Substitutions in a minibinder against a HIT family protein

How does a small helical protein grip a surface that is part grease and part exposed loop? This site on a HIT family protein from Actinomycetaceae mixes hydrophobic side chains with charged residues and polar backbone groups. Covering the former is usually favorable, but taking water away from the latter has a cost.

The target sequence is: MSTIFTRIIAGEIPGEFCWKDDICVAFADINPITPGHVLLVPRREVENYWDAPTDELQHLMKVAQIIGRAQRQAFGAERSCLSIAGFDVPHLHLHLIPANSMEDIKFAHAQPATAEEIATSMQTLRQAIAAQGYAREAEASA

The starting minibinder, 76 residues long, is: GIEFTEAQVEAYARRVREFIRERRRARESGDTAALEALRRELAGEYKALSPDSQARVRKLVYRLRMSYGLLLIISN

Modelled complex:
Amino acid sequence: MSTIFTRIIAGEIPGEFCWKDDICVAFADINPITPGHVLLVPRREVENYWDAPTDELQHLMKVAQIIGRAQRQAFGAERSCLSIAGFDVPHLHLHLIPANSMEDIKFAHAQPATAEEIATSMQTLRQAIAAQGYAREAEASA
Amino acid sequence: GIEFTEAQVEAYARRVREFIRERRRARESGDTAALEALRRELAGEYKALSPDSQARVRKLVYRLRMSYGLLLIISN
């Protein structure tokens, strides 16, 4: 059976995307810690990063770099913090979190965001990604 | 709709965690019958709740890092 992230990628469950390419996607966490918190997810259903193909891991880090720059620009964040946990969904996902302090990477501080709040922050993030020259990947998300 | 006490909200959240664990087991075994039965039970209970009780369940489940587990339960 497919994971919930595969169902989101397939359009069976709604998601607000900021990146799509042949290898991976990025979409808003439905329980963001800060505005612009996204999950970067390979299309391949692999649970753990230590089991993923090396070339796909390298691509994920390249995309994470692009998105992280965009998060800092779009939201004025001091940092883009990256973490991998995976306790609740067995599908590799990198948390990319616009952050100004250690408080902004504590998952316990996440609160539900409205659909409008998520759509607004993701539109801003797509624009920042496009400004780096990745308009195709950001616009394919719309 | 049905109103949950705080204890009932907590009990529901524990069963969401059990659903997540059972989903991992079912992925490994290929046997999904118990998982599907548990999902339907949890989805039905959630749908029967008042909007206030649903919001309280979401708040606790999300704080416990199980937001996508709940989304999977309530999405059909």

Every structure and binding outcome here comes from computation, and none has been measured. Each trial alters the running best, initially the starting design, and its substitutions are carried forward only if the variant ranks higher.

1. Suppose Tyr62Ala is introduced into the binder. What happens to its predicted binding? Probably little at all. In the binder's third helix, Tyr62 lies against the target's Asn31 and Pro112, and its backbone hydrogen bonds to Asn31. Alanine keeps only the Pro112 contact, suggesting that the ring adds little. The starting design stays.

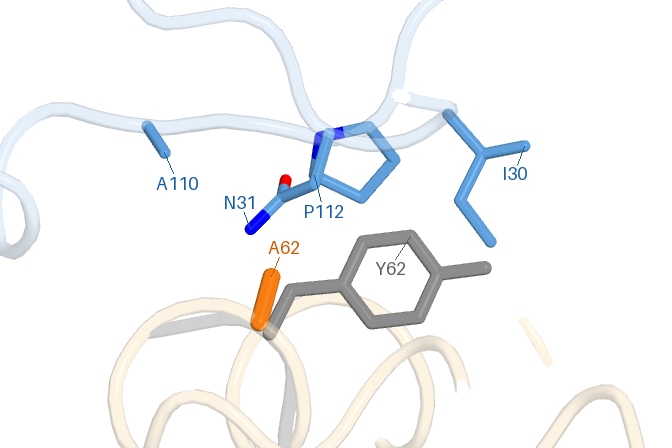
Tyr62Ala is shown with the old side chain in gray, the new one in orange, and target residues Ile30, Asn31, Ala110 and Pro112 in blue. These views use one predicted model apiece and draw its polar contacts as dashes; the discussion ignores those that don't recur across predictions.

2. Is binding better after Gly69Ala, or not? No, it is predicted to be far worse. Gly69, in the binder's fourth helix, has no steady target contact, yet the alanine variant cannot be placed on the target with confidence. Lost contacts don't explain this, though an extra methyl group may be hard to accommodate in this particular design.

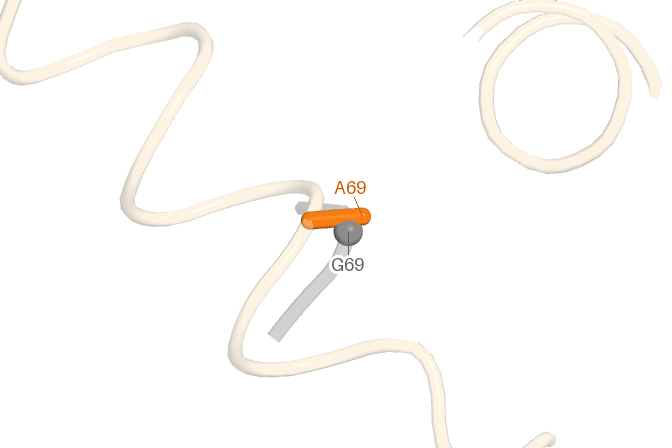
Gly69Ala is shown with no target residue close enough to be drawn.

3. If we swap in Arg65Phe and Leu71Ile, does the binder hold on any differently? Yes, its modelled hold is far weaker. The binder's loop residue Arg65 rests on target Phe107, while its Leu71 meets target Ile4, Ile13 and Ile30. The variant has no reliable bound arrangement. A rigid ring may fit the loop poorly, or isoleucine's early branch may disturb the fourth helix, but this trial cannot separate the two.

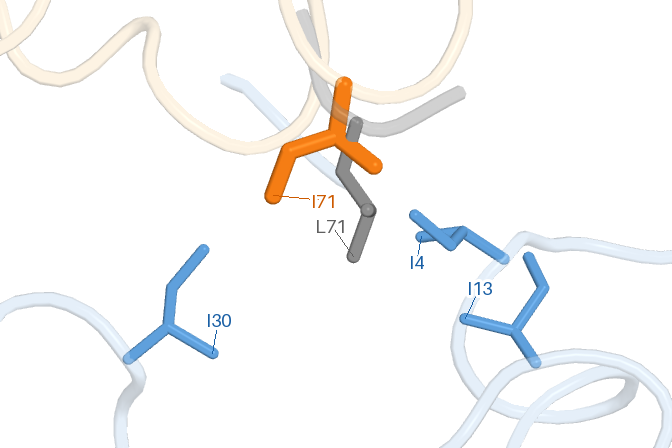
Leu71Ile appears beside target Ile4, Ile13 and Ile30.

4. What happens if Tyr62Ala and Arg65Gly are introduced together? Predicted binding improves, making this the running best. Ala62 touches target Asn31, and Gly65 only grazes target Asp88 and Phe107. The binder's Arg63 now reaches target Ala108, and the backbones of its Tyr68 and Gly69 hydrogen bond to Asp88, although contacts with target Ile13 are lost. Since Tyr62Ala alone changes little, glycine is the likelier cause, perhaps letting the loop bend so that the next helix settles against Asp88.

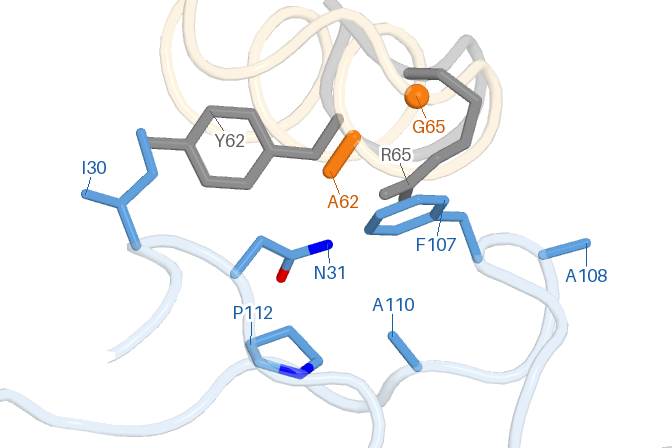
Arg65Gly and Tyr62Ala are shown with target residues including Asn31, Phe107, Ala108 and Pro112.

5. Does binding improve with Ile20Met and Leu71His? No, the computed result is far worse. In the running best, binder Ile20 lies against target Asp88, and binder Leu71 against target Ile4 and Ile30. The variant finds no convincing position on the target. Polar histidine plausibly suits those isoleucines poorly, though methionine may share the blame.

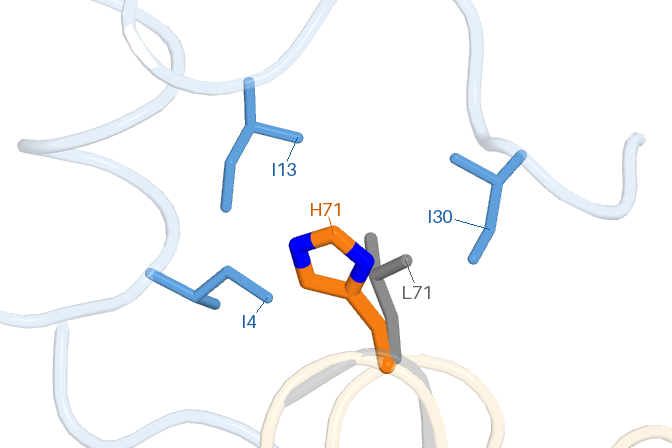
Leu71His is laid onto the earlier design's pose, beside target Ile4, Ile13 and Ile30.

6. With Arg23Tyr and Gly69His swapped in, is the grip any different? Yes, it is predicted to loosen greatly. Tyr23, in the binder's first helix, preserves arginine's contacts with target Met1 and Ser2 and adds a hydrogen bond to the backbone of target Ile4. His69, however, only brushes target Asp88 and Val89, and the binder's backbone bonds to Asp88 disappear. Histidine's bulk may displace the helix, but neither substitution is tested alone.

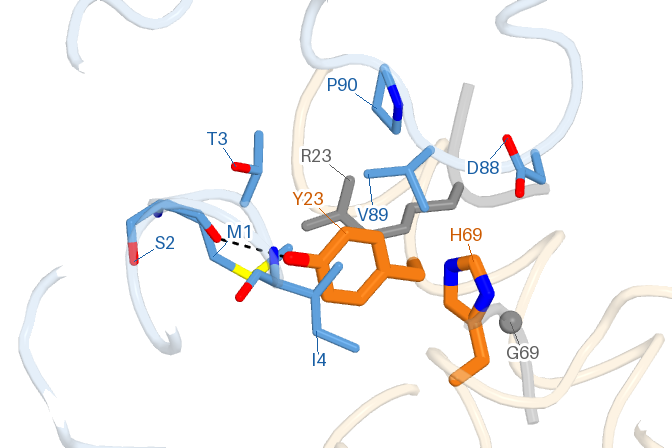
Arg23Tyr and Gly69His appear with target residues including Met1, Ser2, Ile4, Asp88 and Val89.

7. Suppose the binder receives Ser67Gly. How does binding respond? It is expected to improve greatly, and this becomes the running best. Either residue at this spot in the fourth helix only skims target Ile30, Asn31 and Asp88, while binder Ala62 gains a contact with target Pro112. That hardly explains so large a gain. Removing the side chain may relieve crowding or avoid burying an unpaired hydroxyl group.

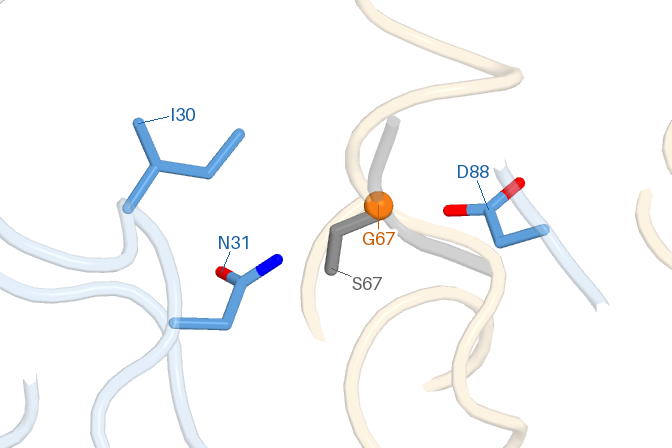
Ser67Gly is shown among target Ile30, Asn31 and Asp88.

8. Is binding better after Met66His and Leu72Phe, or not? No, it is modelled as worse. Binder position 66 makes only glancing contact with target Asp88 either way. Phe72 keeps leucine's contact with target Ile4 and adds target Met1, but the binder's Arg23 and Arg27 lose Met1, and Arg23 loses its bond to the backbone of target Ser2. The ring may be competing with the first helix, although histidine's role is unresolved.

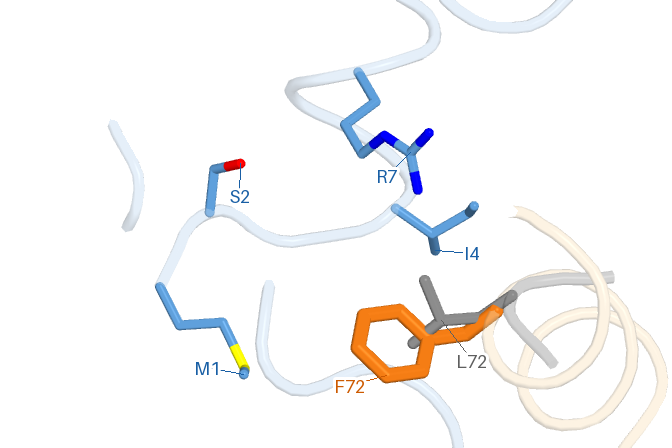
Leu72Phe appears beside target Met1, Ser2, Ile4 and Arg7.

9. If we swap in Gly65Pro, does the binder hold on differently? Yes, it loses much of its predicted hold. Proline sits more fully against target Asp88 than glycine does, but binder Tyr68 loses contact with target Ile8 and its hydrogen bond to the backbone of target Ala28. Proline restricts backbone angles, so a stiffer loop may shift the tyrosine out of its best position.

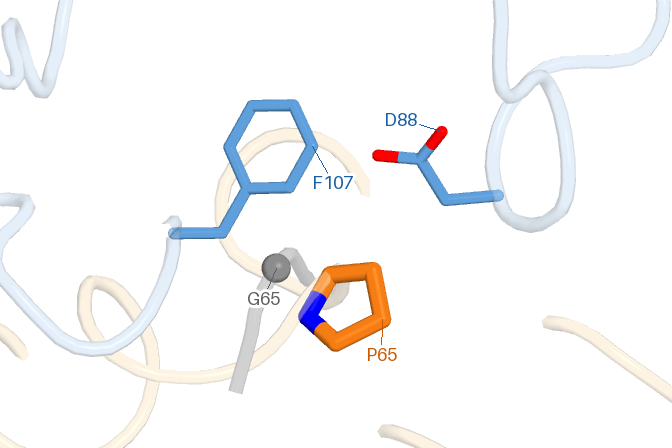
Gly65Pro is shown with target Asp88 and Phe107.

10. What happens when Gly65Lys and Tyr68Asn are introduced? Computed binding weakens sharply, leaving no trustworthy model of the complex. Binder Tyr68 nestles among target Ile4, Phe5, Ile8, Ile30, Leu39 and Val89 and hydrogen bonds to the backbones of target Ala28 and Ile30. Asparagine seems too short and polar to do both jobs, and lysine may also cost the loop useful flexibility.

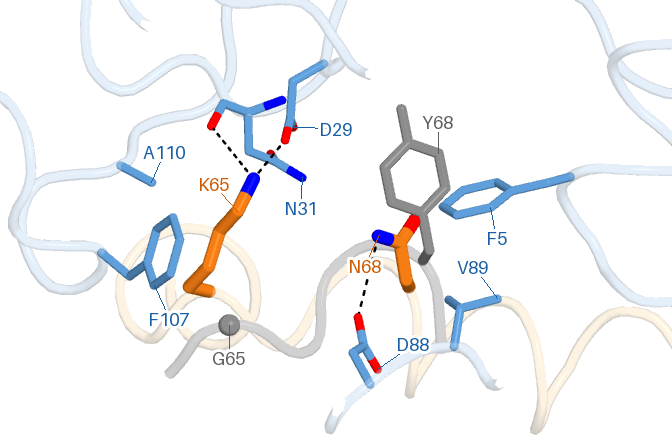
Tyr68Asn and Gly65Lys appear with target residues including Phe5, Asp88, Val89 and Phe107.

11. Is the current running best any better with Gly69Ala? No, predicted binding is about the same, so glycine stays. Alanine scarcely meets target Asp88, and the backbone bonds to it from binder positions 68 and 69 vanish, apparently at little cost. The contrast with trial 2 shows how much a substitution's effect depends on the design around it.

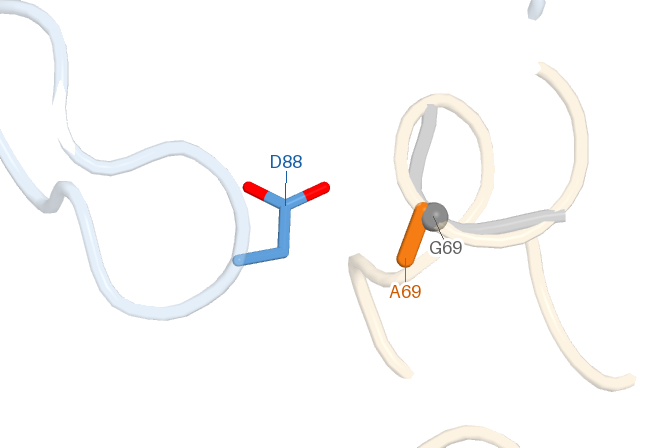
Gly69Ala is shown next to target Asp88.

12. Does swapping in Glu41Gln and Arg63Glu change the binder's hold? Not really, according to the prediction. Binder position 41, in the second helix, has no lasting target contact. Glu63 keeps arginine's contact with target Ala108 and adds a hydrogen bond to target Gln111. Such a bond may merely replace one with water, and neither substitution is kept.

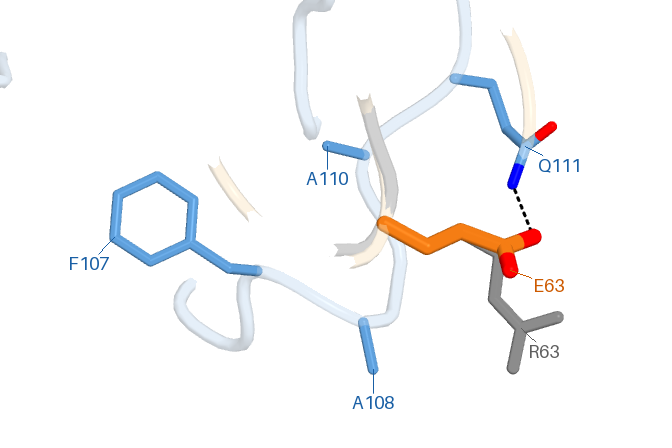
Arg63Glu appears with target Phe107, Ala108, Ala110 and Gln111.

13. Suppose we introduce Asp52Ser and Lys59Ala. What becomes of binding? Little change is expected, and the running best stands. Both sit in the binder's third helix, where position 52 makes no steady contact with the target. Shortening Lys59 removes most of its contact with target Pro112, which suggests that this edge of the interface contributes little.

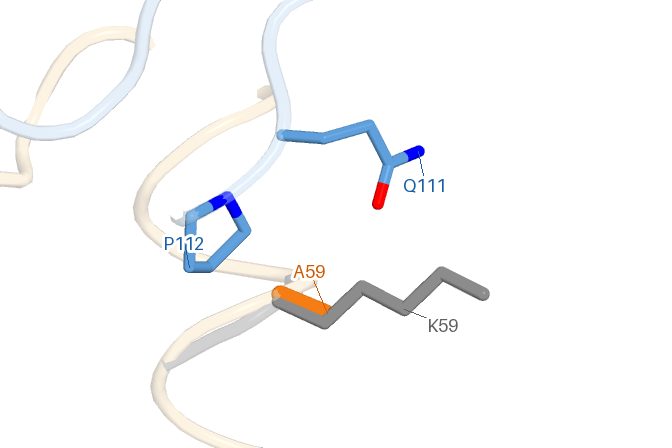
Lys59Ala is shown beside target Gln111 and Pro112.

14. Is binding better after Gly69Ala and Leu72Glu, or not? Yes, it is predicted to be better, and both enter the running best. Ala69 gives up the backbone bond to target Asp88, while Glu72 still lies against target Ile4. Binder Arg23 moves its hydrogen bond from the backbone of target Ser2 to that of Asp88 and gains target Pro90, while binder Arg24 loses its bonds to the target backbone. Because Gly69Ala alone is neutral in trial 11, glutamate probably drives the gain. Its charge may complement nearby target Arg7, though no salt bridge between them is seen.

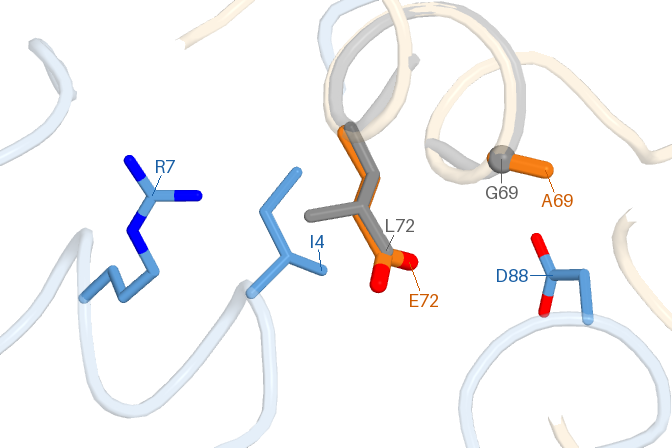
Leu72Glu and Gly69Ala appear with target Ile4, Arg7 and Asp88.

15. If we swap in Tyr68Ala and Glu72Trp, is the hold any different? Yes, it is computed to be far weaker, with no dependable placement on the target. Alanine can neither fill the hydrophobic pocket around binder Tyr68 nor reach the backbones of target Ala28 and Ile30. That is the likely cause, although bulky tryptophan beside target Ile4 could also contribute.

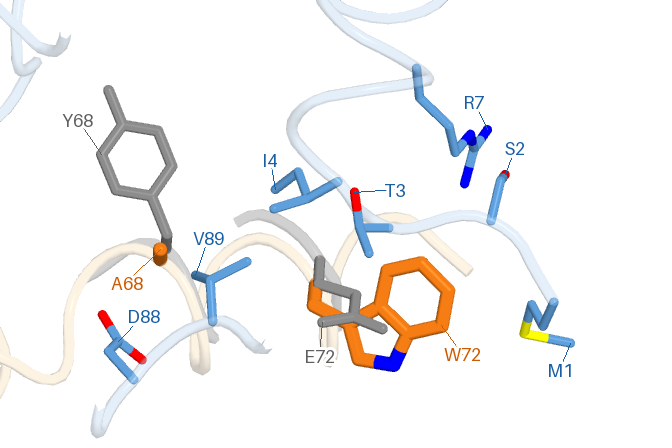
Tyr68Ala and Glu72Trp are shown with target residues including Met1, Ile4, Arg7, Asp88 and Val89.

16. What happens to binding if Lys59Ala and Ser75Val are introduced? The prediction hardly moves, so neither is kept. Ala59 again retains little contact with target Pro112. Near the binder's end, valine touches target Ile13 just as serine does, so a greasier side chain there brings no evident benefit.

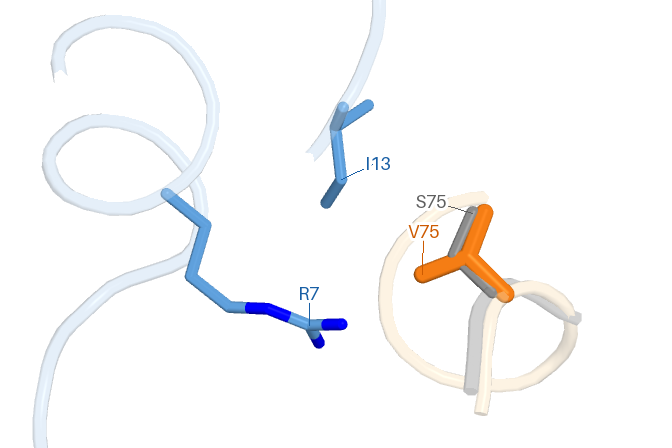
Ser75Val appears beside target Arg7 and Ile13.

The overall best is the design from trial 14, which carries Tyr62Ala, Arg65Gly, Ser67Gly, Gly69Ala and Leu72Glu. It ranks far above the start, and its interface is predicted with confidence.

Its sequence is: GIEFTEAQVEAYARRVREFIRERRRARESGDTAALEALRRELAGEYKALSPDSQARVRKLVARLGMGYALLEIISN

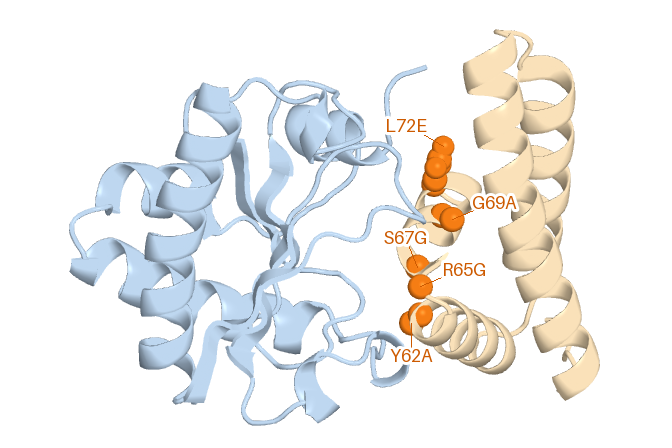
The whole final complex is shown with the target in pale blue, the binder in pale orange, and side chains that differ from the start as orange spheres.

So what does this target want? The predictions favor a tyrosine at binder position 68, whose ring fills a hydrophobic pocket while its hydroxyl bonds to the target backbone. Beside it, they favor leucine at 71 against the target's isoleucines. Every variant replacing either fares far worse, though always with a second substitution present. In the binder's first helix, Arg23 and Arg27 meet target Pro90, and Arg24 forms a salt bridge with target Glu47.

Around that core, the predictions favor glycine at binder positions 65 and 67 and glutamate at 72. Position 69 is best kept small, with alanine tolerated in the later designs but not at the start. Binder positions 59, 62, 63 and 75 appear more forgiving. The models argue against proline at 65 and, less directly, against histidine at 69 or 71 and large aromatic rings at 72.